# Reading the interface between a minibinder and a glyoxalase-like protein

The starting design is a 67-residue minibinder that lays its first and third helices against a bacterial glyoxalase-like domain-containing protein.

Target sequence: MISGIAGFAYDCKDADALSDFYVKLLGWEKILSGNGWAGLRSPQGWIFAFQEIEEYVAPVWPWQKDKQQQMAHIDFLVDDLEKGVLHALECGATKSEIQYFDTSTVMFDPEGHPFCLSTVKQ

Starting binder: GTVPLDRDHTRTALQMYLQQRGIFVSREQFERMFERFDELYREARAQGEVTKSENERLAEQAVREIQ

Co-folded model of the target and the binder:
């Protein structure tokens, strides 16, 4: 029986550099690095991992025909959106020019994966 | 302010609105909500710039009307 999520992995160009970005952004423990792989342990126990691939092509968000699809989009919860955005920028993220709501902000990590910072709680 | 939204952007915005709030709807309900949200956005934009807070209010209205 499936009992839960053990991990989530992004394709990337430079796993060490990208994982270091997420260590700065999230403050999670880096638990593996090397041979084209890196990973962080989430506070809930699952592994956020990065796998280097040949000929990595950064995603384009929002979707555009004939451009690399994002494939996945992570939403991170923050208590204060403005402070969260400033923190992400200091870590090396960039902000999308296209934004829809005051309750969330679309950002890109240094390799172009989109993510949201959001104050919306379920 | 904000970049004006074309129809693909209003679809994406509604998807994000629903997903971030954990609101799950059928494909048919989504398409009805999207058409209504896009209509509301177009009507509001005819009156001027639509802010991000107005986008959220219009999305909420579209969801409420169809549910």
């Amino acid at each position: 029986m499936i009992s839960g999520i053990a991990g989530f992995a992004y394709d990337c160009k430079d796993a060490d550099a990208l994982s270091d970005f997420y260590v700065k952004l999230l403050g999670w423990e880096k638990i593996l690095s090397g041979n084209g792989w890196a990973g962080l342990r989430s506070p809930q126990g699952w592994i956020f991992a990065f796998q280097e691939i040949e000929e990595y092509v950064a995603p384009v968000w929002p979707w555009q025909k004939d451009k690399q699809q994002q494939m996945a989009h992570i939403d991170f919860l923050v208590d204060d959106l403005e402070k969260g955005v400033l923190h992400a920028l200091e870590c090396g993220a960039t902000k999308s020019e296209i934004q829809y709501f005051d309750t969330s902000t679309v950002m890109f990590d240094p390799e172009g994966h989109p993510f949201c910072l959001s104050t919306v709680k379920q | 302010g904000t970049v004006p939204l074309d129809r693909d952007h209003t679809r994406t915005a509604l998807q994000m609105y629903l997903q971030q709030r954990g609101i799950f709807v059928s494909r048919e309900q989504f398409e009805r909500m999207f058409e209504r949200f896009d209509e509301l956005y177009r009507e509001a934009r005819a009156q001027g710039e639509v802010t991000k807070s107005e986008n959220e209010r219009l999305a909420e209205q579209a969801v409420r009307e169809i549910q």

Both helices meet a target loop bearing the aromatic residues Y100 and F101. From helix 1, binder residues H9, T12, A13 and M16 touch Y100, while A13 and Y17 touch F101. From helix 3, binder K52 lies along the same loop and forms a salt bridge with target D102. Farther along helix 1, binder Q20 hydrogen-bonds to S104 on a target strand.

Every structure here, like every gain, loss or tie, is a computed estimate rather than a measurement. Each round mutates the parent sequence, meaning the best binder so far, and is compared with it. The binder residues discussed are all numbered below 60, and the target residues above 60.

## Helix 1 and the aromatic loop

Q: Binder G22, in the loop after helix 1, only grazes target Q122. What does G22Q do?

A: Computed binding is essentially unchanged, and the parent sequence stays. Q22 hydrogen-bonds to Q122, and new bonds form to target D75 and T103, while binder H9 loses Y100. Extra hydrogen bonds may bring little when they replace bonds to water.

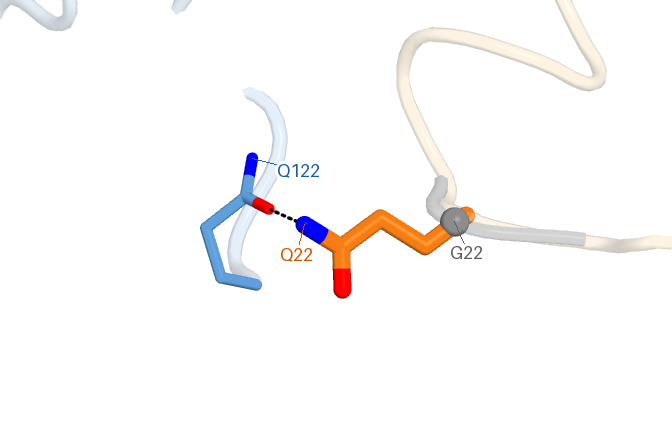
G22Q beside target Q122, with the old side chain gray, the new one orange and the target blue. Here and below, any dashes link polar atoms that lie close in one sampled model; a bond that most other predictions lack is treated as absent in the text.

Q: Binder L5 and M16 touch target Y100, Q20 bonds to S104, and K52 pairs with D102. How does L5I/M16Y/Q20Y/K52N fare?

A: It ranks far worse, and the binder cannot be placed reliably. Two bulky tyrosines and the loss of a charge are plausible causes, but their effects cannot be separated.

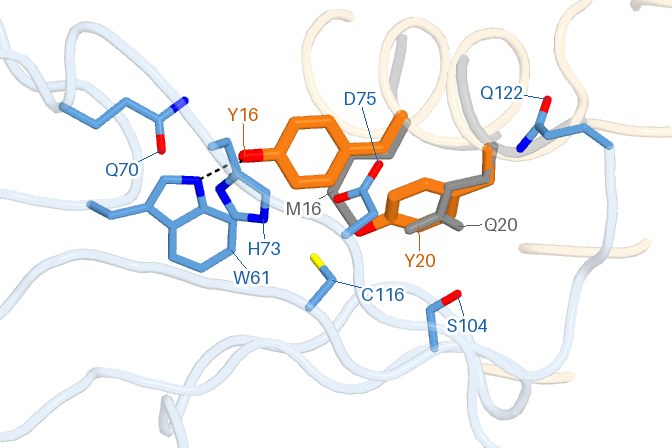
Q20Y and M16Y among target residues including W61, H73, D75 and S104.

Q: Binder H9 touches target P62, I98 and Y100, R21 rests against V120, and K52 pairs with D102. What follows from H9G/R21N/K52R?

A: Computed binding goes down. G9 and N21 keep only faint contact. R52 adds target Q99 but loses the salt bridge and sits near the positive K95. Shortening two contacting side chains may account for the decline, though neither is tested alone.

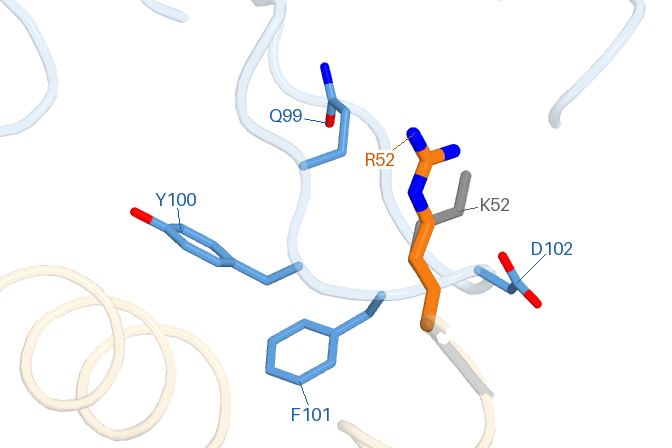
K52R beside target Q99, Y100, F101 and D102.

Q: Binder A13 sits against target Y100 and F101. What is the effect of A13W?

A: The predicted effect is strongly negative, and no dependable bound arrangement emerges. Alanine probably lets the helix approach the two rings closely, leaving no room for tryptophan.

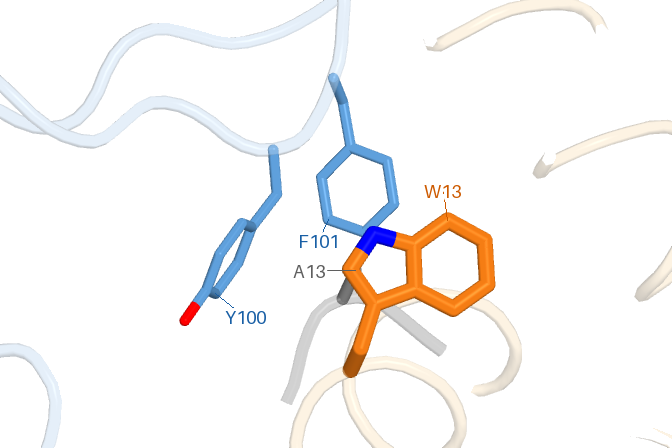
A13W with target Y100 and F101.

Q: Binder L5, A13 and Y17 contact the target's aromatic pair, while Q19 grazes Q122. What about L5D/A13L/Y17E/Q19N?

A: This is a much poorer predicted binder, again with an uncertain placement. Leucine may crowd position 13, and two acids would be poor partners for aromatic faces, but no single mutation can be blamed.

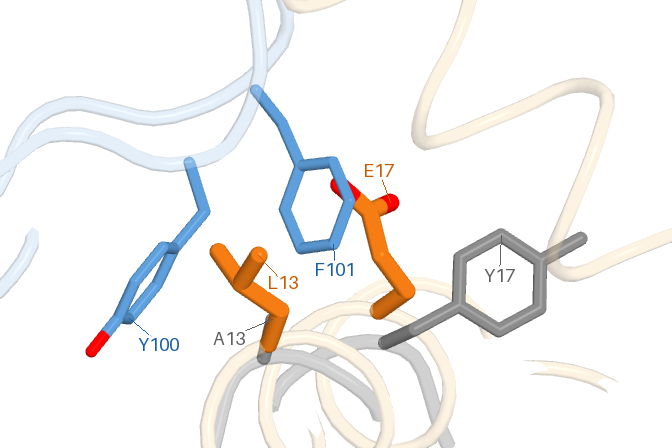
A13L and Y17E, laid onto the parent sequence's pose, with target Y100 and F101.

## Along helix 1 to the target's strands

Q: Binder Q19 makes only glancing contact with target Q122. How does Q19R compare?

A: It ranks better and becomes the parent sequence. R19 lies against target H73 and forms a salt bridge with D75. Binder Q20 also gains a hydrogen bond to D75, and M16 reaches F101. The long, positive side chain seems to suit this acidic site and may help seat its neighbors.

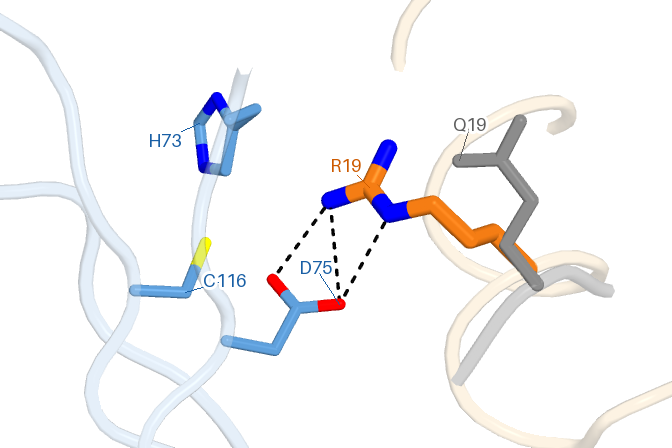
Q19R with target H73, D75 and C116.

Q: Binder H9 now touches target P62 and I98, K52 pairs with D102, and P4 and F34 have no lasting target contact. What does P4N/H9Q/F34V/K52R do?

A: Computed binding goes up, and all four mutations are carried forward. Q9 touches I98 and Y100 and hydrogen-bonds to the latter, which binder V3 now also reaches. R52 again trades the salt bridge for contact with Q99, near K95, and binder N55 loses F101. The glutamine's bond is a plausible contributor. K52R has now appeared in both a loss and a gain, so its own effect is unknown.

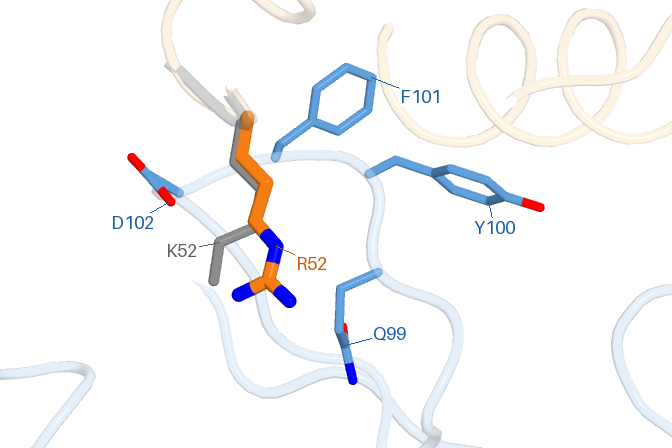
K52R along the target loop from Q99 to D102.

Q: Binder T12 contacts target W61 and Y100. What happens with T12F?

A: The mutation is expected to hurt. F12 meets target W63 instead, and binder Q9 loses both its I98 contact and its bond to Y100. The large ring seems to disturb this part of the interface more than new bonds from binder R21 and R52 can repay.

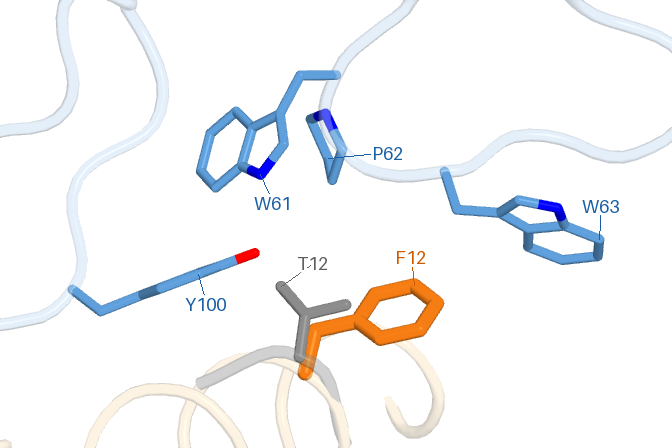
T12F with target W61, P62, W63 and Y100.

Q: Binder R21 rests against target V120. How does R21Y fare?

A: It ranks worse. Y21 still touches V120, but binder Q20 gives up target D75 and bonds to T103, while A13 loses F101. The cost probably comes from these shifts elsewhere along the helix.

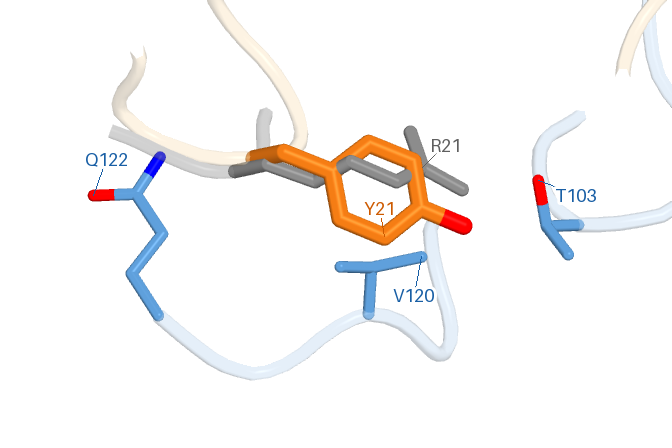
R21Y with target T103, V120 and Q122.

Q: Binder D8 grazes target W63, Y17 touches F101, and R19 and Q20 both engage D75. What is predicted for D8P/Y17F/R19Q/Q20M?

A: Computed binding falls sharply. F17 keeps F101, and P8 has no lasting contact. Q19 loses the salt bridge, while M20 touches F101 and S104 but cannot replace glutamine's side-chain hydrogen bonds. Losing D75 is a likely cause, consistent with the earlier gain from Q19R, though proline may also disturb the helix.

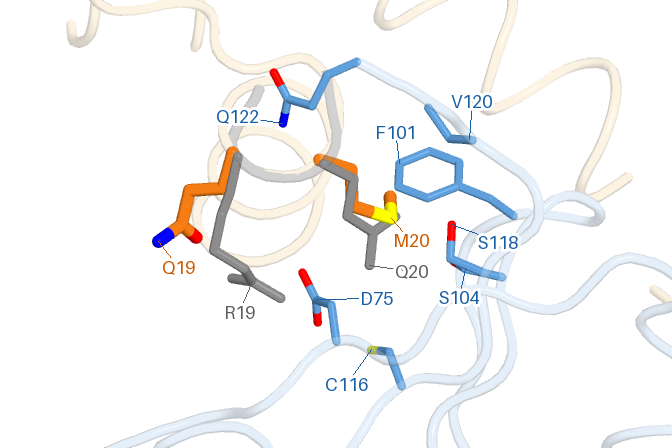
Q20M and R19Q among target residues including D75, F101, S104 and Q122.

Q: Binder Q9 bonds to target Y100, R19 pairs with D75, and V25 has no regular partner on the target. What does Q9K/R19S/V25A do?

A: The predicted effect is negative. K9 still touches I98 and Y100 but lacks the hydrogen bond. S19 merely brushes Q122, binder Q20 loses its bond to D75, and R52 loses D102. Polar links vanish at both ends of helix 1, and either loss could matter.

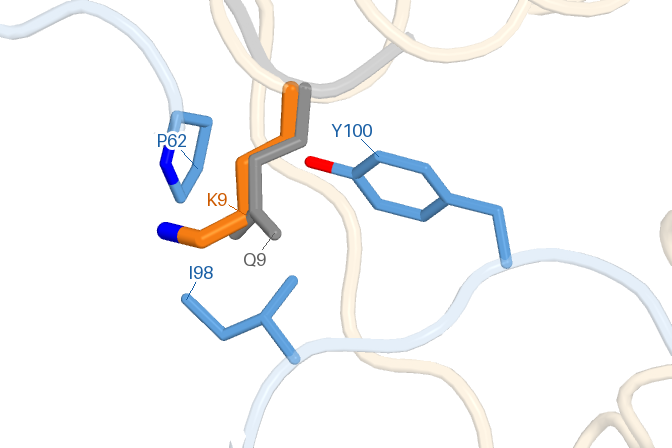
Q9K with target P62, I98 and Y100.

## Helix 3 and the surroundings of the aromatic loop

Q: Binder Q9 bonds to target Y100, R21 touches V120, R52 runs along Q99 to D102, and A59 meets F101. How does Q9L/R21Q/R52W/A59R compare?

A: It ranks far worse, with no trustworthy placement from which to read contacts. Tryptophan and arginine might crowd the target loop, but that is conjecture with four contacting residues changed.

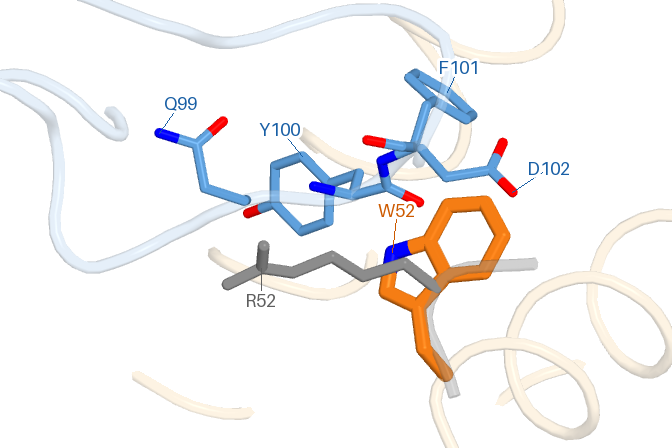
R52W with target Q99, Y100, F101 and D102.

Q: Binder A59 touches target F101, while E28 and D38 on helix 2 make no sustained target contact. What follows from E28G/D38Y/A59V?

A: This is a better predicted binder, and all three mutations enter the parent sequence. V59 still touches F101, and G28 and Y38 remain off the interface. Valine may fill the space beside the ring more fully, but the contacts do not explain the gain, and the helix 2 mutations could contribute.

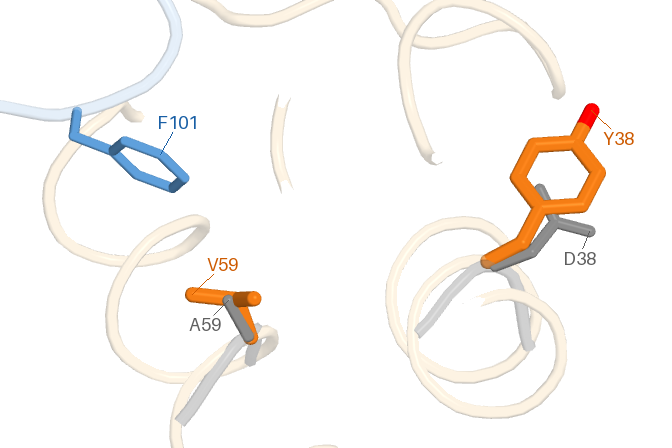
A59V and D38Y, shown with target F101.

Q: Binder Q9 touches target I98 and hydrogen-bonds to Y100. What does Q9L do alone?

A: Computed binding goes down. L9 contacts P62 and Y100, loses I98, and bonds to Y100 only through its backbone. Leucine is similar in size, which suggests that glutamine's polar tip and reach matter here.

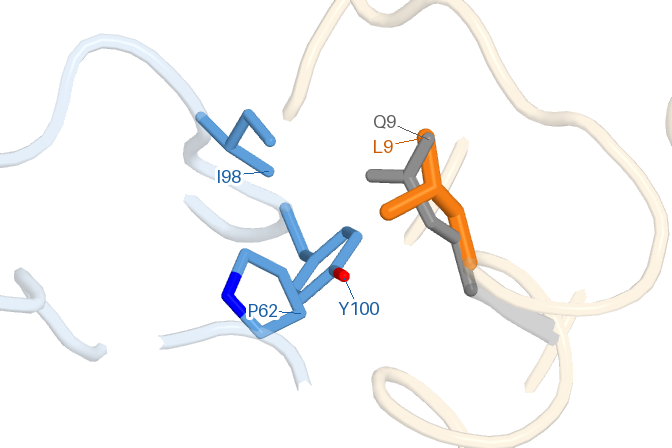
Q9L with target P62, I98 and Y100.

Q: Binder T12 touches target W61 and Y100, Q20 bonds to D75 and S104, and S53 bonds to D102. What about T12W/Q20N/S53K?

A: Together they are expected to hurt greatly. W12 trades W61 for P62 and W63, binder M16 loses Y100, and K53 loses the bond to D102. N20 keeps both hydrogen bonds. Bulk at position 12 is a reasonable suspect given T12F, although the other mutations may share responsibility.

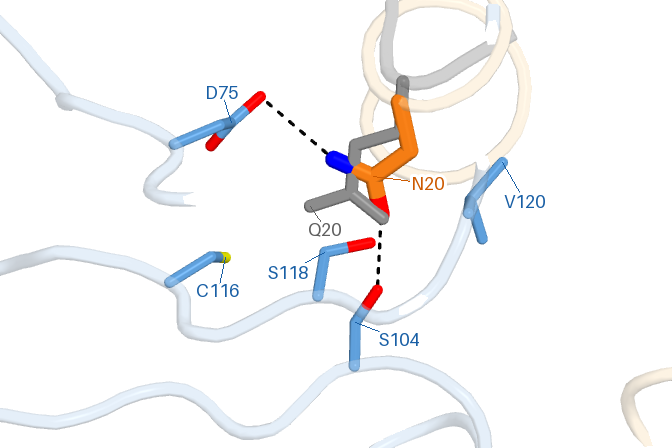
Q20N with target D75, S104, C116, S118 and V120.

Q: Binder R21 touches target V120, R52 lines the aromatic loop near K95, and N55 bonds to the backbone of Y100. How does R21Q/R52M/N55S fare?

A: It is a poorer predicted binder. M52 keeps the loop contacts without placing a positive charge near K95, and S55 keeps the backbone bond, but Q21 only skims V120 and Q122. Weaker contact at position 21 may contribute, though the contacts offer little else to explain the result.

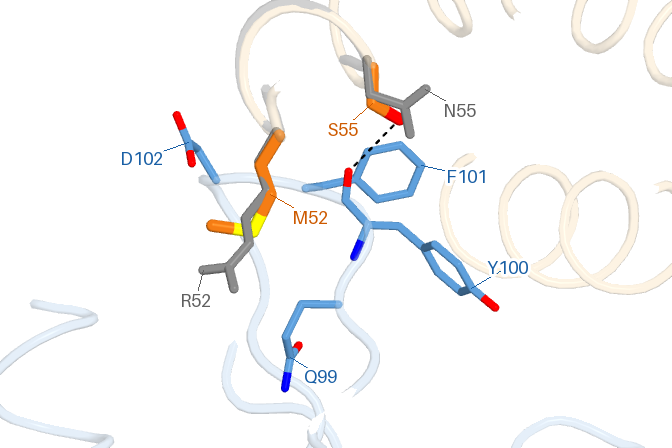
R52M and N55S with target Q99, Y100, F101 and D102.

Q: Binder L5, in the loop before helix 1, leans against target Y100. What is the effect of L5R?

A: It ranks worse, so the parent sequence keeps leucine. R5 finds no stable partner on the target. The charged side chain probably prefers water, giving up a hydrophobic contact with the ring.

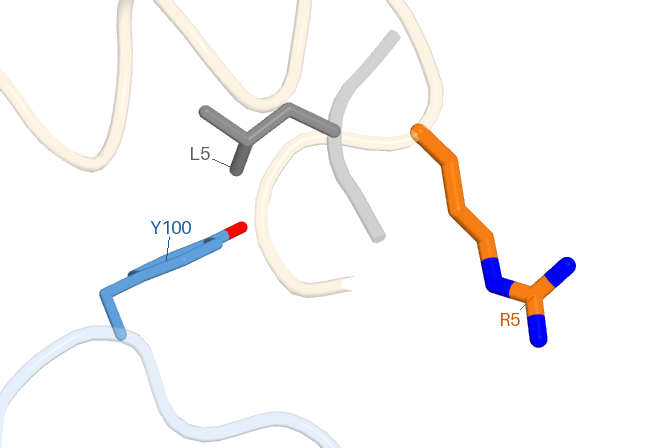
L5R with target Y100.

## The whole interface

The best design carries P4N/H9Q/Q19R/E28G/F34V/D38Y/K52R/A59V. It is a far better predicted binder than the starting design, and its interface is modelled with confidence.

Best binder: GTVNLDRDQTRTALQMYLRQRGIFVSRGQFERMVERFYELYREARAQGEVTRSENERLVEQAVREIQ

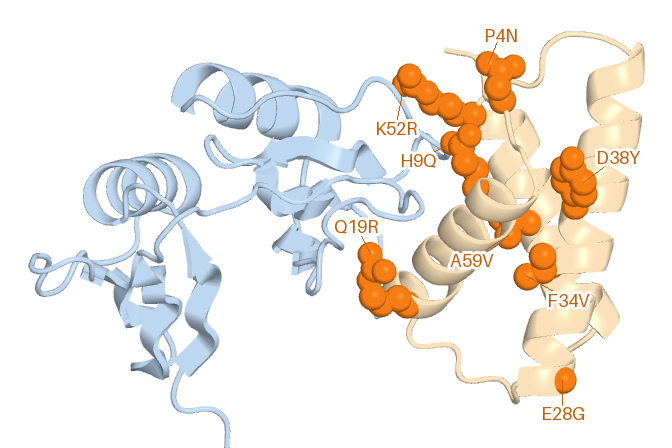
The final complex, with the target pale blue, the binder pale orange and side chains that differ from the start as orange spheres.

The predictions favor a binder that closely surrounds target Y100 and F101. Binder V3, L5, M16, Y17 and V59 provide nonpolar surface, with compact side chains at positions 12 and 13. Glutamine is favored at position 9, where it both touches and hydrogen-bonds to Y100. On helix 3, a long side chain at 52 follows the target loop, while S53, N55 and E56 hydrogen-bond to it, although none of these is tested alone.

At the target's strands, the predictions favor a long, positive side chain at binder position 19 to pair with D75, the only gain traced to a single mutation. Beside it, the best design keeps a polar Q20 bridging target D75 and S104, and R21 against V120.

The predictions disfavor large aromatics at binder positions 12 and 13, tyrosine at 21, leucine at 9, a charge at 5, and combinations that give up the links to target D75.